An arginine, long and positively charged, stands on a helix of our target, a type II toxin-antitoxin system RelE/ParE family toxin from Bacillota. The site around it spans helices, strands and loops, and the binder is an antibody Fv. Every structure here is a model, and every verdict on binding is a prediction drawn from it, never a measurement.

Target: MNYKVVQTETADAQIRKIILYVAENFGREVALEKLEELERNLLDLGKYPQKCVELRYLVLKRQGYKVLVLEKNLVFYKINEEKQEAIIYAVVDHRPDYLNIIRGL

Starting design: VH: EVQLQQSGVELVRAGSSVKMSCKASGYTFTSYEINWVKQRPGQGLEWIGYNDIFNGDTAYNEKFKGKTTLTVDKSSSTAYMQLRSLTSEDSAVYFCARDLGILSARTMEYWGQGTTLTVSS VL: DIQMTQIPSSLSASLGDRVSISCRASQDIDYKLNWYQQKPDGTIKLLIYFFFLLQSGVPSRFSGSGSGTDYSLTISNLEQEDIATYFCQQSSRYTSTFGGGTKLEIK

The two are predicted to dock like this:
Amino acid sequence: MNYKVVQTETADAQIRKIILYVAENFGREVALEKLEELERNLLDLGKYPQKCVELRYLVLKRQGYKVLVLEKNLVFYKINEEKQEAIIYAVVDHRPDYLNIIRGL
Amino acid sequence: EVQLQQSGVELVRAGSSVKMSCKASGYTFTSYEINWVKQRPGQGLEWIGYNDIFNGDTAYNEKFKGKTTLTVDKSSSTAYMQLRSLTSEDSAVYFCARDLGILSARTMEYWGQGTTLTVSS
Amino acid sequence: DIQMTQIPSSLSASLGDRVSISCRASQDIDYKLNWYQQKPDGTIKLLIYFFFLLQSGVPSRFSGSGSGTDYSLTISNLEQEDIATYFCQQSSRYTSTFGGGTKLEIK
């Protein structure tokens, strides 16, 4: 089952900030590697949209949010079954208080 | 490895229609989008539109709405562009191009060789 | 529509020179800018995307910079193979616009 992966404007901006941060602190080559890593993981998410860790916060889980856990990032998404899309709502660093970030969506 | 092979030279009469093809290979066709670009002789590049291969969505540059229809055949991994009501202004090279990836929409990493269209009176 | 103004329209330089090509957007494009090279035989290749990331196989003498509405492509140590026309492009999810192009010649 293949799902089209799409991003919200918020998620696109967060990805750009991550890439710019990596470039500024670790160089252009590392930033390219990071972008390729995100690309691969998002394409894989389109192939396996249900292979993810469900959120422990019940309010977000009941709204249909799913999380893909990467080495240094969390990817919050929803599935649109009608369009066969995986919609990326946020891409954030691992941190203890990501709930406030998601609420701003 | 990724290749976009476009149909050959087209010589057509004004007022008619033409349908040109772009056959993709070397990747999962439905995972990427195909853009189309026009270049008149000695001129710059004009983005025509794109086709989302997976769900069939299209978007067009306003200048080309009504002139152009973008379609796909998933079974043959081929994208098509039809131009209608041809005039001499449509004489150009037309490129198809695949995007770099889902994070880089409209960034055209792979380009076809171009189809040259000549519209005669 | 976002308009892209590219200057200069043509440029003549010597081998080994350093040149810069400017690209201005009619509104803030938040780093969504690409650069393309079209060789004299008509073939087109992506050079730079996300304003500064080099595509695989592109020599490091090419670099991109900018922010907001103003972006530039810099080519250092010009080589004969750099004879081409260069295009900037703004890219968004649903639309795209190219600059008018810069024809580079080596004297």

Numbering runs sequentially along each chain. Antibody residues are marked heavy or light, and all others belong to the target. Each trial is compared with the parent sequence, the best design so far.

## Trial 1: light 31

Problem: Is light Tyr31Phe, in CDR-L1, tolerated without loss of predicted affinity?

Solution: No, much is lost. Light Tyr31 rests against Leu20, whereas the variant cannot be placed reliably. Phenylalanine should suit a leucine too, so this contact does not explain why the hydroxyl matters.

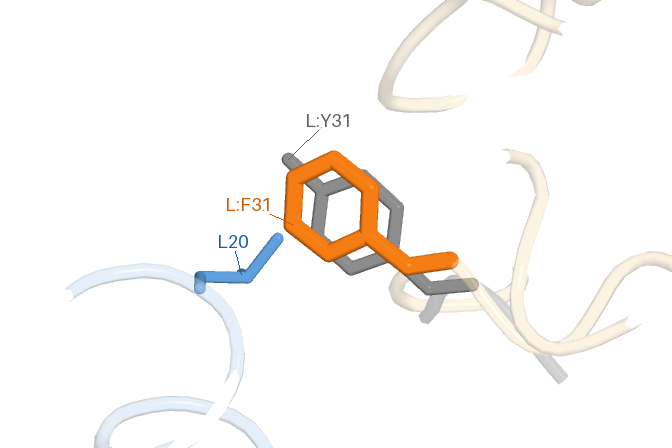
Light Tyr31Phe beside Leu20, with the old side chain gray, the new one orange and target residues blue. The close-ups each come from a single predicted structure, whose polar contacts are dashed; the text goes by what most predictions agree on, which may be fewer bonds.

## Trial 2: heavy 54

Problem: Predict the consequence of heavy Phe54Tyr, in CDR-H2, for target engagement.

Solution: Probably weaker engagement. Phenylalanine lies against Asn2, Tyr3 and Lys4. Tyrosine instead hydrogen-bonds to Gln84 and the Asn2 backbone, which apparently fails to repay the lost packing.

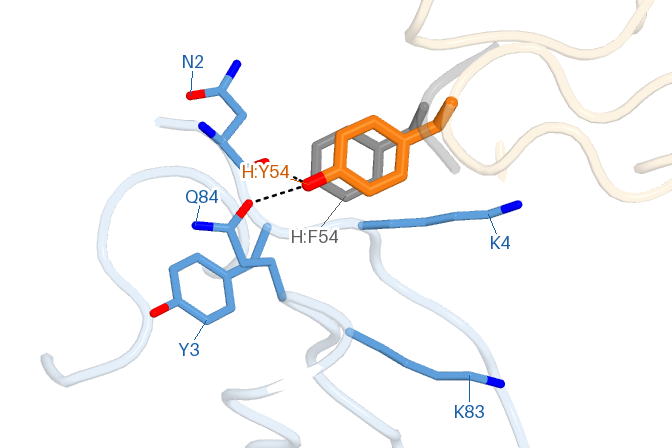
Heavy Phe54Tyr with Asn2, Tyr3, Lys4, Lys83 and Gln84.

## Trial 3: light 51

Problem: Is the light Phe51Ile variant, in CDR-L2, expected to bind worse than the parent sequence?

Solution: Yes, far worse. The ring covers Leu20, and with isoleucine no dependable complex emerges. Both are hydrophobic, so reach or a flat face may matter.

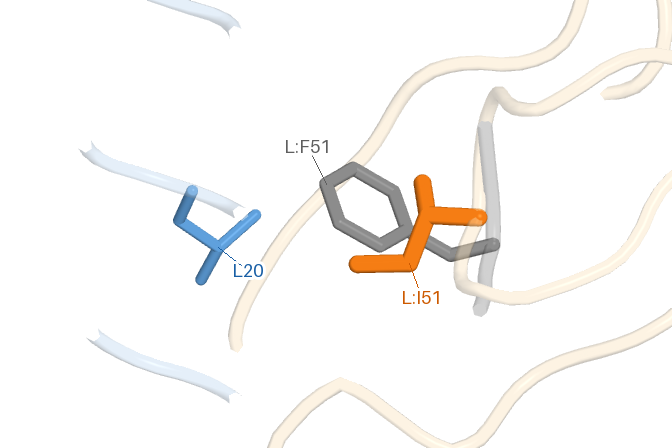
Light Phe51Ile beside Leu20.

## Trial 4: heavy 52

Problem: Does predicted affinity survive heavy Asp52Leu, in CDR-H2?

Solution: No, it falls sharply. Aspartate forms a salt bridge with Lys4, on a target strand. Leucine cannot pair with that charge, which plausibly explains why the variant's docking is uncertain.

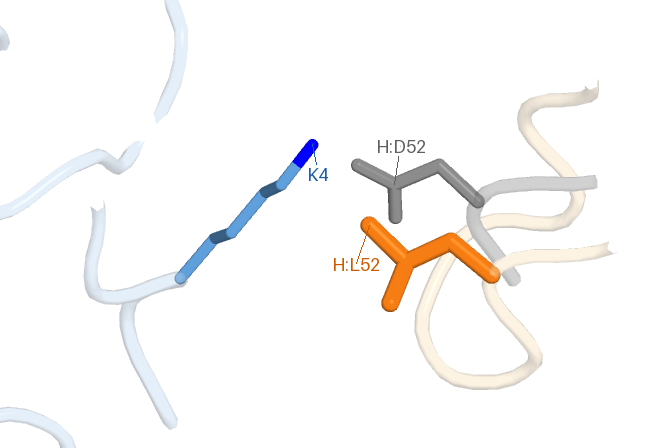
Heavy Asp52Leu beside Lys4.

## Trial 5: heavy 101

Problem: What does heavy Gly101Glu, in CDR-H3, do to target engagement?

Solution: Probably weakens it greatly. Glycine only grazes Glu39, and the variant finds no convincing position. Glutamate may bring like charges together or restrict a loop that needs glycine's flexibility.

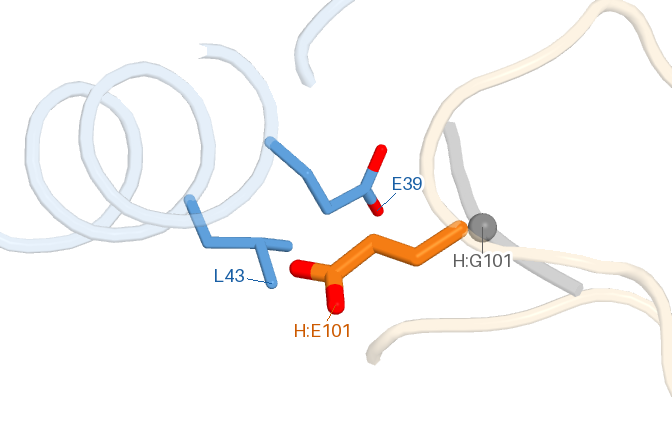
Heavy Gly101Glu laid onto the earlier pose, with Glu39 and Leu43.

## Trial 6: light 31

Problem: Should light Tyr31Pro bind worse than the parent sequence?

Solution: Yes, far worse by prediction, with no trustworthy placement. Proline removes the ring that meets Leu20 and constrains the backbone. Since phenylalanine also fares badly, the whole tyrosine side chain seems to matter.

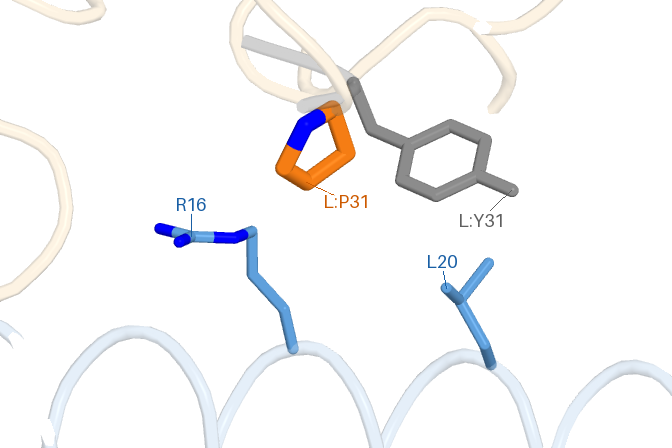
Light Tyr31Pro laid onto the earlier pose, with Arg16 and Leu20.

## Trial 7: light 52

Problem: Is light Phe52Tyr, in CDR-L2, tolerated without loss of modelled affinity?

Solution: No, the loss is large. Phenylalanine nestles against Leu20, Ala23 and Arg28, and its backbone hydrogen-bonds to Arg28. The variant's arrangement is unresolved, perhaps because a hydroxyl is crowded or buried without a partner.

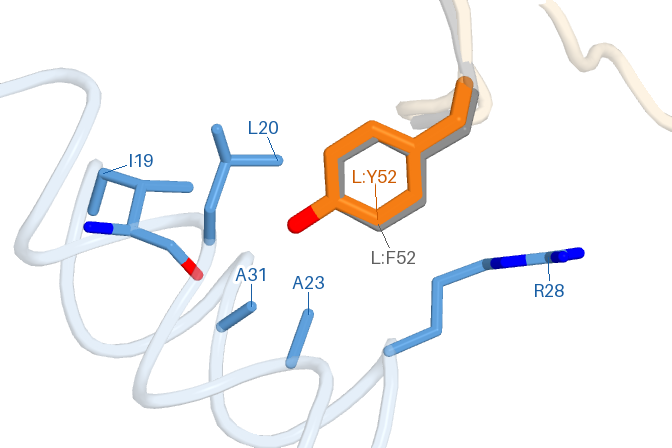
Light Phe52Tyr laid onto the earlier pose, with Ile19, Leu20, Ala23, Arg28 and Ala31.

## Trial 8: heavy 102

Problem: Predict how heavy Ile102Asp, in CDR-H3, affects engagement.

Solution: Probably much weaker engagement. Isoleucine fits among Val5, Glu39, Leu42 and Leu43, with its backbone hydrogen-bonded to Glu39. The variant does not dock convincingly, and a negative charge among hydrocarbon, beside a glutamate, is a likely cause.

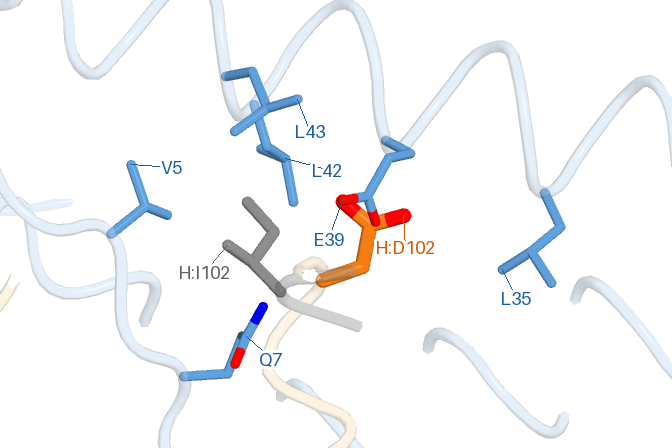
Heavy Ile102Asp laid onto the earlier pose, with Val5, Gln7, Leu35, Glu39, Leu42 and Leu43.

## Trial 9: light 50

Problem: Is light Phe50Asn, in CDR-L2, predicted to bind worse than the parent sequence?

Solution: Yes, far worse, and its position is uncertain. Light Phe50 has no persistent target contact here, so contacts offer no explanation. The ring may support its aromatic neighbors.

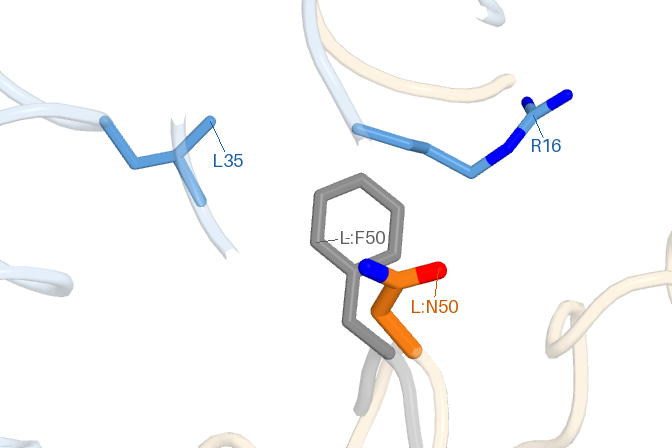
Light Phe50Asn laid onto the earlier pose, with Arg16 and Leu35.

## Trial 10: heavy 102 and light 93

Problem: Are heavy Ile102Asn and light Arg93Glu, in CDR-L3, tolerated together?

Solution: No, predicted affinity drops steeply, and no credible complex forms. Asparagine puts a short polar group where isoleucine meets Val5, Leu42 and Leu43. Glutamate removes a positive charge near Lys4, which looks helpful, but the two effects cannot be separated.

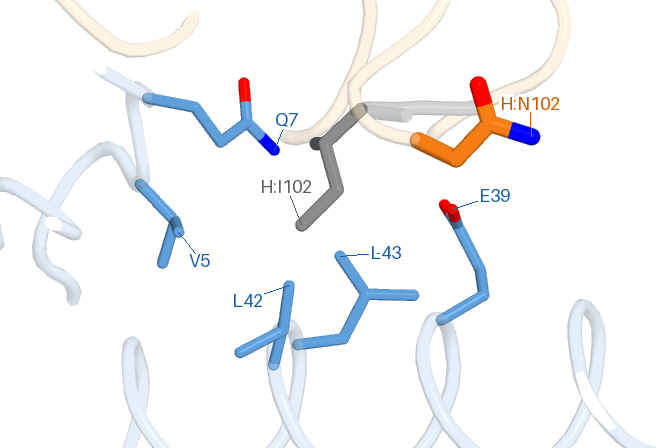
Heavy Ile102Asn laid onto the earlier pose, with Val5, Gln7, Glu39, Leu42 and Leu43.

## Trial 11: heavy 102 and 103

Problem: Predict the consequence of heavy Ile102Tyr with heavy Leu103Ile.

Solution: Probably far weaker engagement. Next to heavy Ile102, heavy Leu103 sits among Gln7, Ile15, Leu35, Leu38, Glu39 and Leu42, its backbone also bonded to Glu39. The variant has no reliable fit. A bulky ring or a shifted branch could spoil this packing, and neither can be blamed alone.

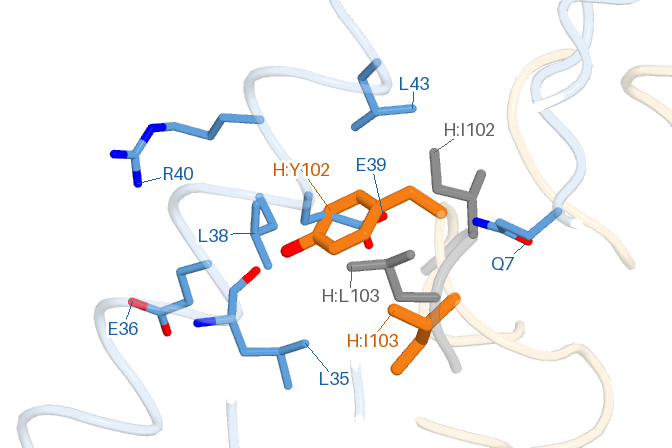
Heavy Ile102Tyr and Leu103Ile laid onto the earlier pose, with Gln7, Leu35, Glu36, Leu38, Glu39, Arg40 and Leu43.

## Trial 12: light 32

Problem: Is light Lys32Gln, in CDR-L1, expected to bind worse than the parent sequence?

Solution: No, it is predicted to bind better and becomes the parent sequence. Lysine presses a positive charge close to Arg16. Glutamine keeps the packing and hydrogen-bonds to the arginine, apparently turning repulsion into attraction.

Elsewhere, heavy Ile102 trades Val5 for Ile15 and Leu35, the heavy Gly101 backbone bonds to Gln7, and heavy Phe54 leaves Asn2 and Tyr3.

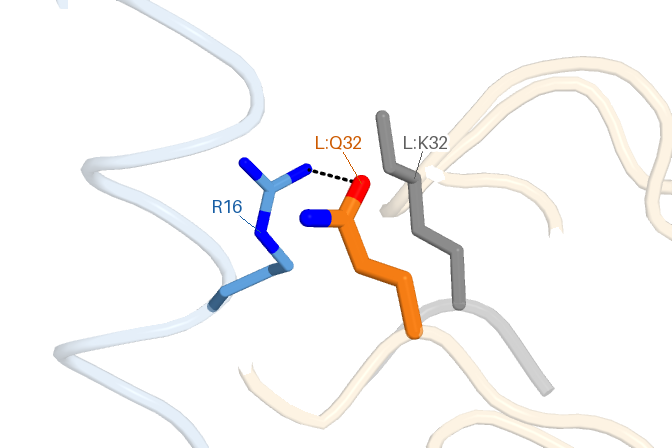
Light Lys32Gln beside Arg16.

## Trial 13: heavy 102

Problem: Is heavy Ile102Gln tolerated without loss of predicted affinity?

Solution: Yes, it is about unchanged, and the parent sequence stays. Isoleucine here touches Ile15, Leu35 and Glu39. In a shifted pose, glutamine lies along Val5, Gln7 and Glu39, hydrogen-bonding to Gln7 and the Val5 backbone, while its own backbone bonds to Glu39. Backbone bonds from heavy Gly101 to Gln7 and heavy Leu103 to Asp12 disappear.

Glutamine may reach polar partners that aspartate and asparagine cannot, although those were tried in a different parent sequence.

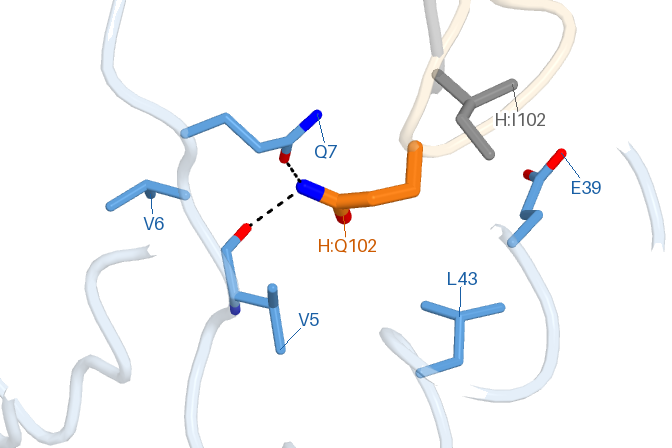
Heavy Ile102Gln, with the old binder laid onto the new pose, beside Val5, Val6, Gln7, Glu39 and Leu43.

## Trial 14: heavy 54

Problem: Predict the consequence of heavy Phe54His for target engagement.

Solution: Probably stronger engagement, and the change is carried forward. Phenylalanine now lies against Lys4 and Gln84. Histidine keeps that packing and adds hydrogen bonds to the backbones of Lys83 and Gln84. Tyrosine, in the earlier parent sequence, gained bonds but lost packing, so a compact polar ring may be what allows both.

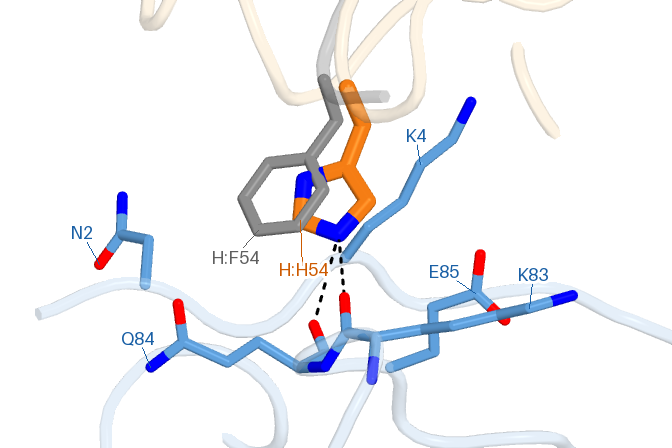
Heavy Phe54His with Asn2, Lys4, Lys83, Gln84 and Glu85.

## Trial 15: heavy 33 and 104

Problem: Should heavy Glu33Asp, in CDR-H1, with heavy Ser104Thr, in CDR-H3, bind worse than the parent sequence?

Solution: No, the pair is predicted to bind better, and both are kept. Heavy Glu33, initially salt-bridged to Lys4, hardly reaches it in this parent sequence, whereas aspartate makes the bridge. Serine skims Asp12 and Arg16, and threonine only brushes Leu35.

Heavy Ile102 returns from Ile15 and Leu35 to Val5, and its backbone bonds to Gln7 and Glu39, while heavy Gly101 releases Gln7. The restored bridge is a plausible contributor, but neither change is tested alone.

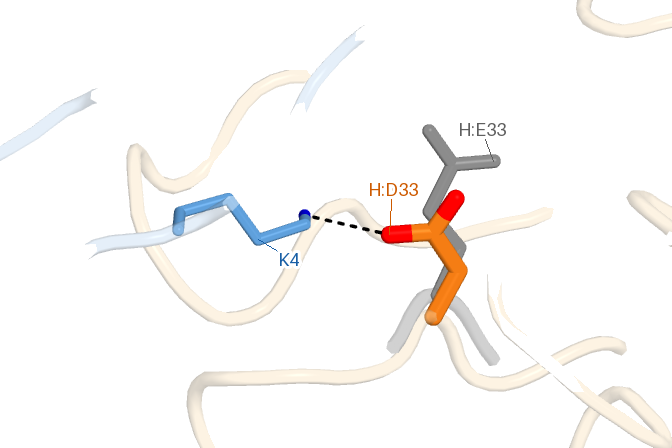
Heavy Glu33Asp beside Lys4.

## What the target wants

The best design combines light Lys32Gln with heavy Glu33Asp, Phe54His and Ser104Thr. It has a confidently modelled interface and is predicted to bind far better than the start.

Final design: VH: EVQLQQSGVELVRAGSSVKMSCKASGYTFTSYDINWVKQRPGQGLEWIGYNDIHNGDTAYNEKFKGKTTLTVDKSSSTAYMQLRSLTSEDSAVYFCARDLGILTARTMEYWGQGTTLTVSS VL: DIQMTQIPSSLSASLGDRVSISCRASQDIDYQLNWYQQKPDGTIKLLIYFFFLLQSGVPSRFSGSGSGTDYSLTISNLEQEDIATYFCQQSSRYTSTFGGGTKLEIK

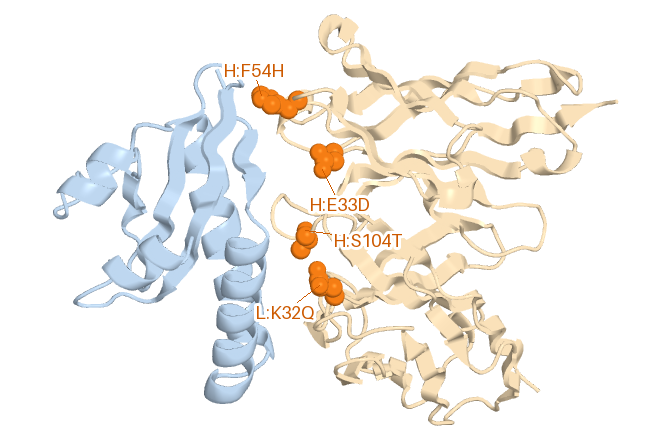
The final complex, with the target pale blue, the binder pale orange and changed side chains as orange spheres.

The predictions favor complementary partners for the target's charges. Lys4 takes aspartates at heavy 33 and 52, with histidine at heavy 54 bonding to the nearby backbone. Arg16 takes light Asp30 and neutral light Gln32, while Asp12 pairs with light Arg93.

They also favor closely fitted hydrophobic groups. Heavy Ile102 and Leu103 cover the patch around Val5, Leu35, Leu38, Leu42 and Leu43, with backbone bonds to Gln7 and Glu39. Glutamine is a comparable alternative at heavy 102. Light Tyr31 and Phe50, Phe51 and Phe52 cover the helical surface around Leu20, with light Phe50 now touching Arg16, Ile19 and Leu20. Light Tyr49 and Leu53 meet Leu35 and Leu32, respectively.

The models argue against a positive charge facing Arg16, acids at heavy 101 or 102 near Glu39, and removing the acid at heavy 52. They also discourage replacing the light aromatics at 31 and 50 to 52, where even one hydroxyl more or less can be costly.